# Shaping a nanobody against the nucleoid-associated protein MuYL_4750

The target was MuYL_4750 from Mucilaginibacter, possibly a single domain of it: MFDKLMQAQQMAGAMKQKLDAITVTGTAEGGKITVTANASKVIQSVTIDEGFLKEADKEQLEELMVIAINKAMTQADTASQSEMAAVTKDMFGGMGGLF

The starting binder was a 126-residue nanobody: QVQLVESGGGLVQAGGSLRLSCAASGNTDNIFGSGWYRQTPGSQRELVATIAGVNYGPAGNTNYVDSVKGRFTISGDNAKNTVYLQMSSLKPEDTAVYYCNLIRFDLDEAVFLDYWGQGTQVTVSS

The site was largely helical and nonpolar. The binder's CDR3 lay against target residues A12, M15, K16, L19 and M84, while its CDR1 reached T88, F92 and the tail residue F99. Binder D29 formed a salt bridge with target K41, and binder N30 a hydrogen bond with target S80.

All structures and binding effects described here were computed, and none was measured. Each variant was built on, and compared with, the best design so far, called the template. Residues are numbered sequentially along each chain, without an antibody scheme, and every edit is in the binder.

## 1. F105K/F112M

In CDR3, F105 rested against target A12, M15 and M84, and F112 against A12. If tested, F105K/F112M would be expected to come out far behind the template. No reliable binding pose emerged. Burying a charged lysine among nonpolar groups was probably costly, although the loss of the second ring may also have mattered.

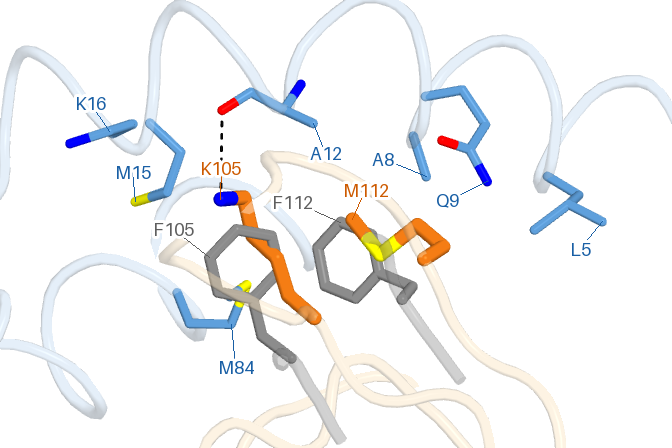
F105K/F112M near target A12, M15 and M84, with old side chains in gray, new ones in orange and target residues in blue. These views use one predicted model apiece and draw its polar contacts as dashes; a bond that most other predictions lack is treated as absent in the text.

## 2. I31S/F32Y

In CDR1, I31 only grazed target M84, whereas F32 lay among T88, F92, M95 and F99. The I31S/F32Y variant brought no predicted gain or loss and was set aside. S31 still grazed M84, Y32 exchanged F99 for M91, and binder T50 reached F92. Tyrosine preserves the aromatic ring, which may explain the tolerance.

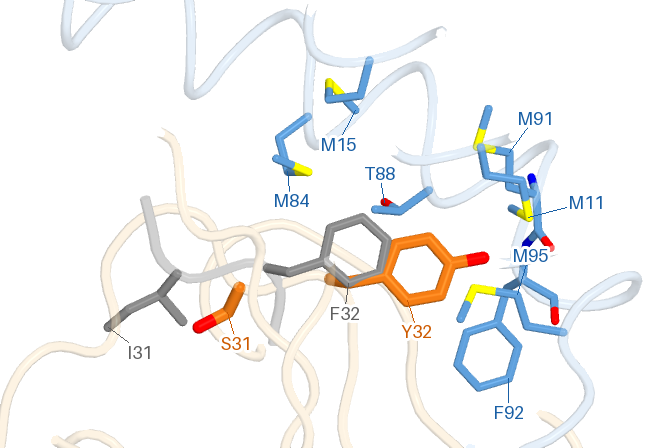
I31S/F32Y near target M84, T88, M91, F92 and M95.

## 3. V54S/F112R

V54, in CDR2, brushed target Q81, and F112 touched A12. In a word, the prediction for V54S/F112R was worse. The complex could not be modelled with confidence. Since V54 had contributed little contact, the likelier cause was placing a charged arginine beside a nonpolar helix face.

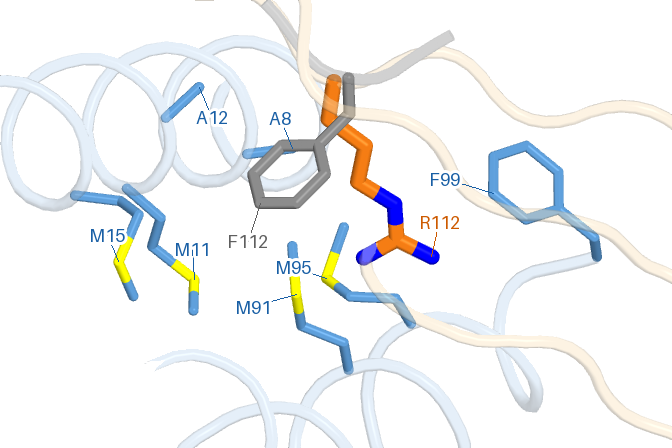
F112R near target A8, M11, A12 and M15.

## 4. I51N

I51, in CDR2, had no lasting contact with the target. Predicted affinity after I51N stayed about level with the template, which was retained. The asparagine came only marginally into contact with target F99, so the position seemed too peripheral for its polarity to matter.

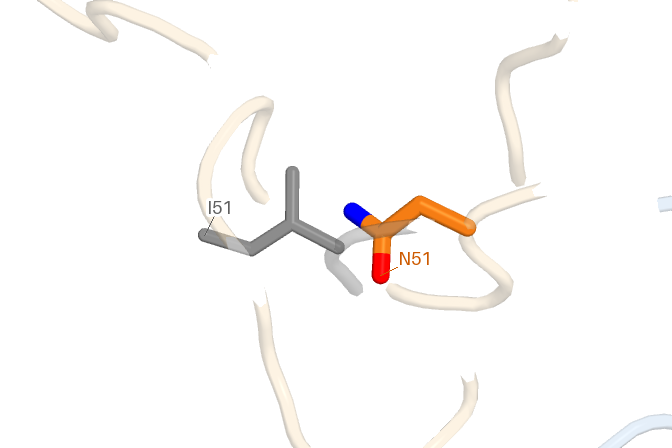
I51N, with no target residue close enough to be drawn.

## 5. F105N/F112L

This variant replaced the F105 ring, against target A12, M15 and M84, and the F112 ring, against A12. The computed binding call for F105N/F112L was a loss. No dependable pose was found. Asparagine is small and polar, and leucine lacks a broad flat face, so either could have left the helix poorly covered.

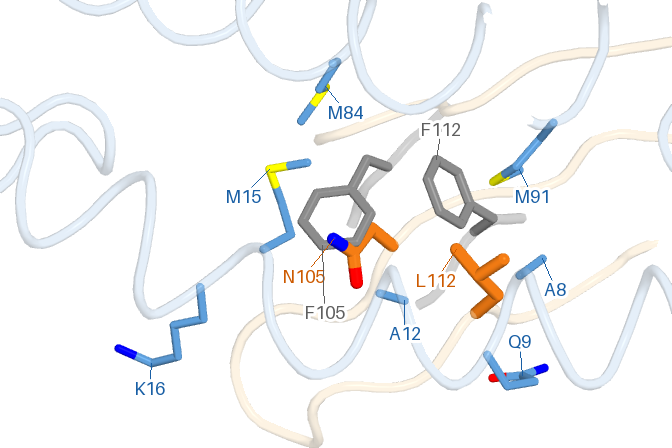
F105N/F112L near target A8, A12, M15 and M84.

## 6. I31L/F112S

I31 sat at the fringe of target M84, and F112 against A12. Against the template, I31L/F112S lost on predicted affinity. Again the pose was uncertain. The first edit was conservative, at a position that had accepted serine in variant 2, so suspicion fell on the removal of the large nonpolar side chain at 112.

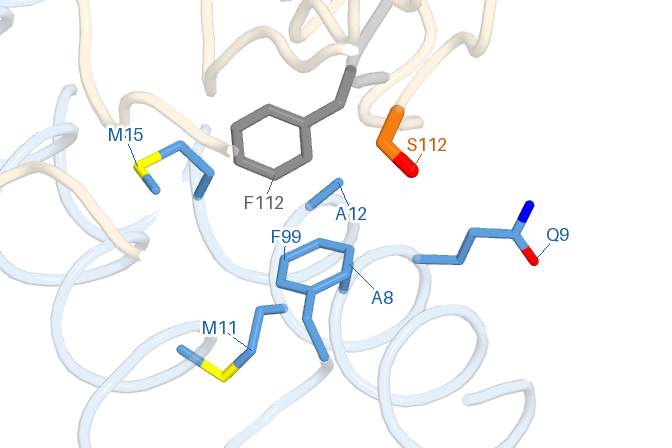
F112S near target A8, Q9, M11 and A12.

## 7. G33L

G33, in CDR1, had no side chain and no persistent target contact. In a test, G33L would be expected to come out far ahead of the template, and it became the new template.

L33 met target F99 and the pose shifted, with binder F32 reaching A8 and binder I103 leaving F99. Leucine probably supplied nonpolar surface where glycine had offered none, and it may also have stiffened the loop. Because this edit came alone, the gain could be assigned to it.

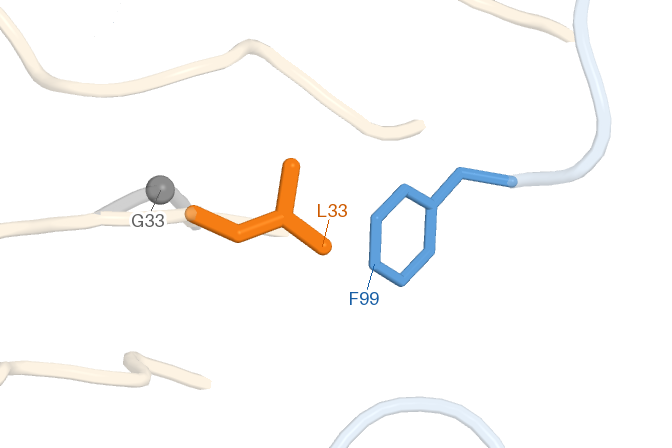
G33L near target F99, with the old binder laid onto the new pose.

## 8. F32I

In the new template, F32 lay among target A8, M11, M84 and T88. The F32I variant was predicted to bind worse and was dropped.

I32 touched only F92, and the pose moved. Binder T50 and V54 gained contacts with G97 and M84, but the bond from binder N30 to S80 was lost, as were the contacts of binder Y37 with M1 and I103 with L5. Isoleucine apparently could not span the two helical segments as a ring could.

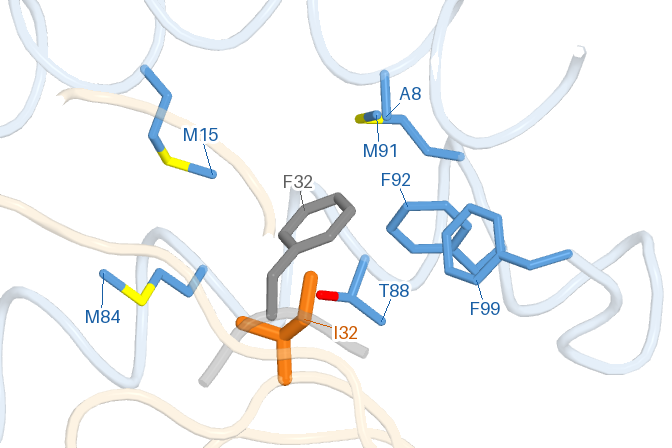
F32I near target A8, M84, T88 and F92.

## 9. D114I

D114, in CDR3, lay against target L5. The modelled effect of D114I could be summed up as worse. I114 still touched L5, but the pose shifted: binder Y37 gained F99, while F32 lost A8 and W116 lost M1. A nonpolar partner might seem to suit leucine, and the local contact did not explain the loss. Aspartate may have helped to hold CDR3 in shape.

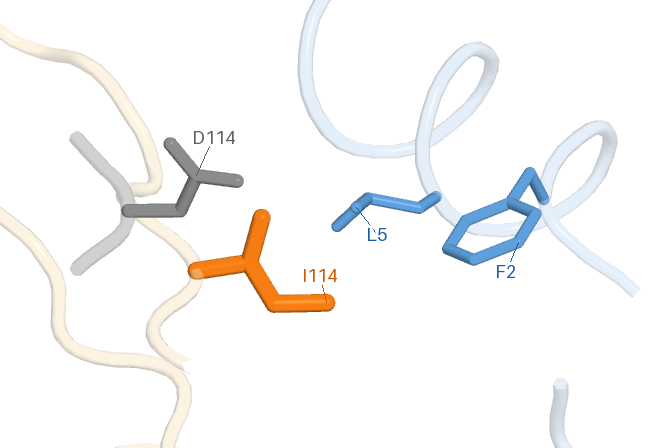
D114I near target F2 and L5.

## 10. N30L/V111I

N30, in CDR1, hydrogen-bonded to target S80 and touched M84, while V111, in CDR3, skimmed Q9 and A12. Predicted affinity increased with N30L/V111I, and both edits joined G33L in the template.

L30 lay along S80, Q81 and M84, and binder A52 gained contact with F92. I111 remained as marginal as the valine. Broader nonpolar packing at 30 plausibly outweighed the lost hydrogen bond, but neither edit was tried alone, so the credit belonged to the pair.

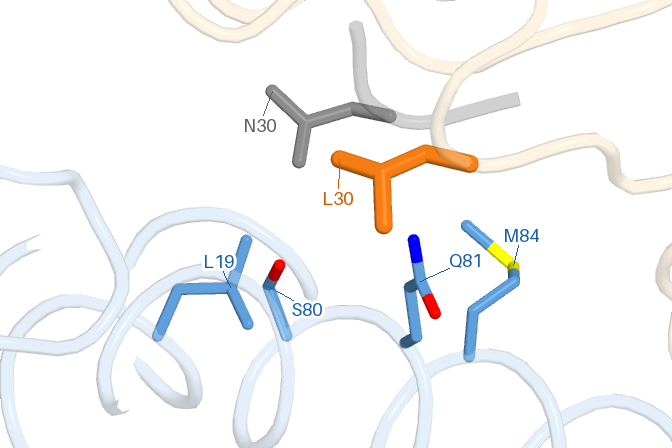
N30L near target L19, S80, Q81 and M84.

## 11. L33I

L33 now contacted target K4 and F92. The binding call for L33I was a predicted loss. I33 kept F92 but no longer reached K4. The two side chains are isomers, which pointed to shape: isoleucine branches next to the backbone, whereas leucine carries its bulk farther out.

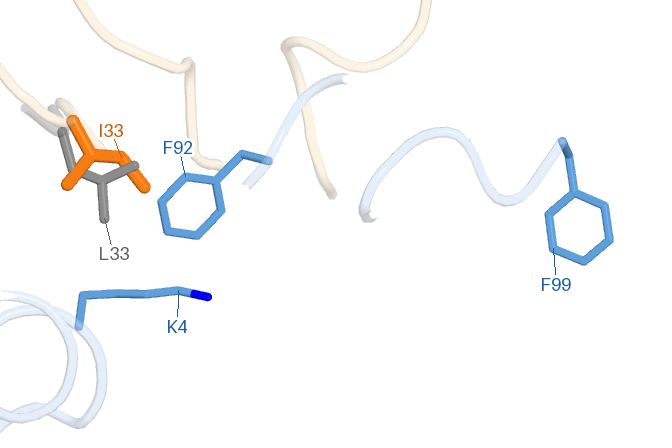
L33I near target K4, F92 and F99.

## 12. F112V/D114L

By this stage F112 covered target A8, Q9, M11, A12 and M84, with a backbone hydrogen bond to Q9, and D114 touched L5. Against the template, F112V/D114L lost heavily on computed affinity.

V112 kept A8, Q9 and the hydrogen bond but let go of the rest. The pose shifted, bringing L114, Y37 and I103 of the binder onto target F99, while binder F32 lost A8, M11 and M91. Contacts with the tail seemed a poor substitute for those with the helices, and either edit could have contributed.

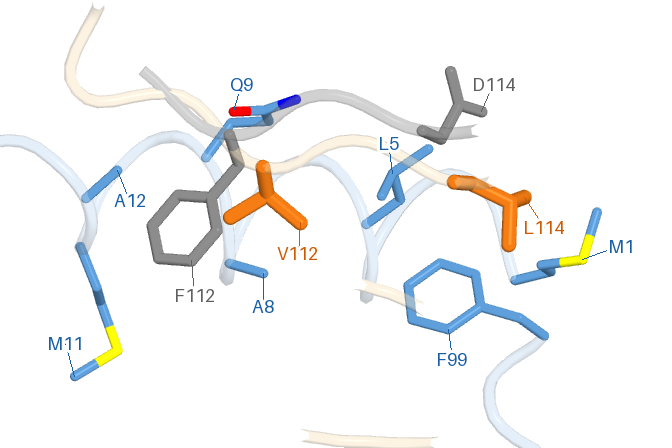
F112V/D114L near target L5, A8, Q9, M11, A12 and F99.

## 13. D29N/T50L

D29, no longer paired with target K41, just brushed Q81, and T50, in CDR2, had no stable contact. If tested, D29N/T50L would be expected to finish about level with the template, so it was not carried forward. N29 stayed peripheral, and L50 reached K4 while binder F32 lost F92. The charge at 29 appeared dispensable, and the other changes may have cancelled.

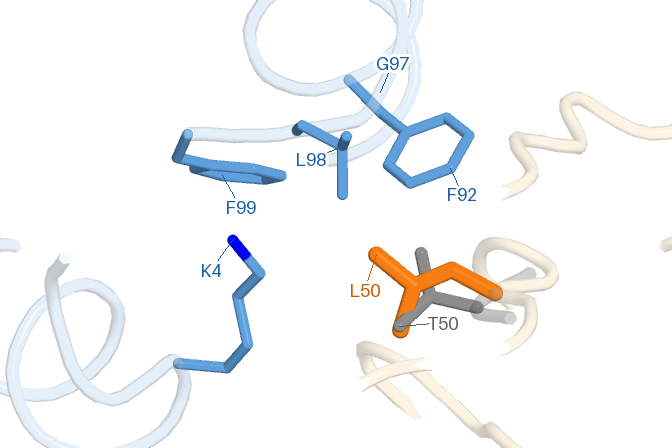
T50L near target K4, F92 and F99.

## 14. F32R

F32 was surrounded by target A8, M11, M84, T88, M91 and F92. The F32R variant was predicted to bind far worse and was discarded.

R32 made only a glancing contact with M84. In the altered pose, binder I31 took over S80 and M84 from L30, L33 lost K4, and I103 reached L98. The methionine-rich pocket offered no acidic partner, and probably could not accommodate a charge.

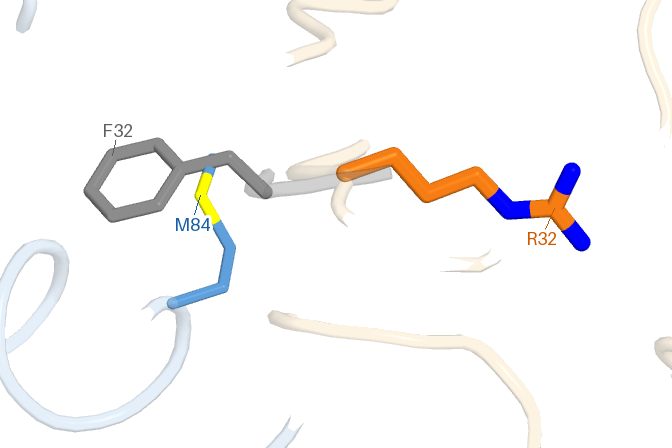
F32R near target M84, with the old binder laid onto the new pose.

## 15. F105H/L113I

F105 stretched across target A12, M15, K16 and L19, while L113, also in CDR3, grazed L5. In short, the prediction for F105H/L113I was much worse. H105 touched only M15 and M84, and I113 still grazed L5. The smaller, more polar histidine ring was the likelier cause, though the second edit could not be excluded.

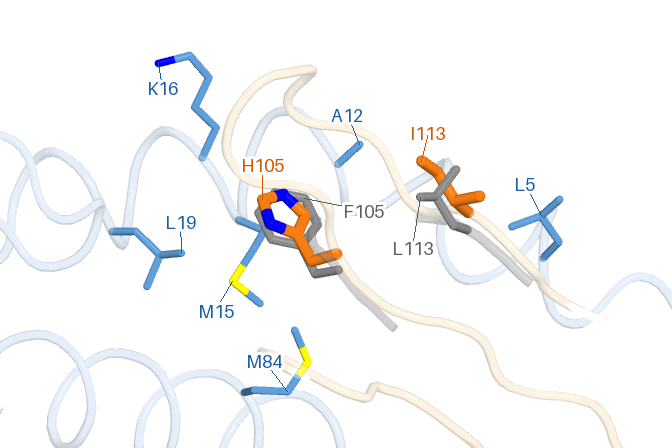
F105H/L113I near target L5, A12, M15, K16, L19 and M84.

## 16. F105L/D114Y

F105 covered target A12, M15, K16 and L19, and D114 lay against L5. Modelled affinity fell sharply with F105L/D114Y, and the template stood.

L105 retained only A12 and M15, and Y114 lay against F99. As the pose moved, binder F32 traded A8 and M91 for M95, and L30 lost S80, although A52 and V54 gained T88 and Q81. Both leucine's shorter reach and the loss of D114 may have contributed.

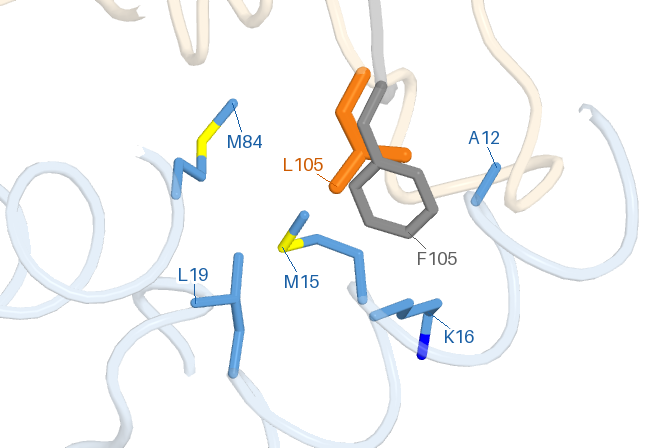
F105L near target A12, M15, K16 and L19.

## What the target wanted

The best design was variant 10, which carried N30L/G33L/V111I and was predicted, with a confidently modelled interface, to bind far better than the start: QVQLVESGGGLVQAGGSLRLSCAASGNTDLIFLSGWYRQTPGSQRELVATIAGVNYGPAGNTNYVDSVKGRFTISGDNAKNTVYLQMSSLKPEDTAVYYCNLIRFDLDEAIFLDYWGQGTQVTVSS

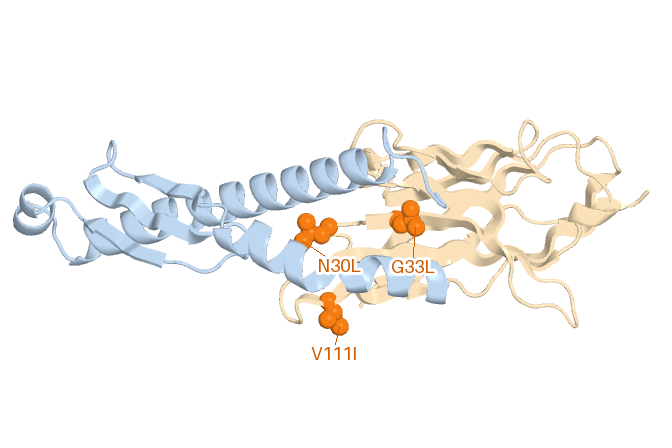
The final complex, with the target in pale blue, the binder in pale orange and side chains that differ from the start as orange spheres.

The predictions favored broad nonpolar coverage of the target's helices, centered on the binder's aromatic rings. F32 sat among target A8, M11, M84, T88, M91 and F92. F112 covered A8 to A12 and M84, and F105 covered A12 to L19. Tyrosine was tolerated at 32 in the early pose. Every variant that replaced F105 or F112 fared worse, though each carried a second edit.

Beside these rings, the predictions favored leucine at binder position 33, against target K4 and F92, over either glycine or isoleucine. Leucine at 30, along target S80, Q81 and M84, was favored in company with I111. Aspartate was best retained at 114, while the changes tried at 29, 50 and 51 made little difference.

The predictions argued against charged, polar or smaller replacements for the rings, against nonpolar side chains at 114, and against trading contact with the helices for contact with the target's tail.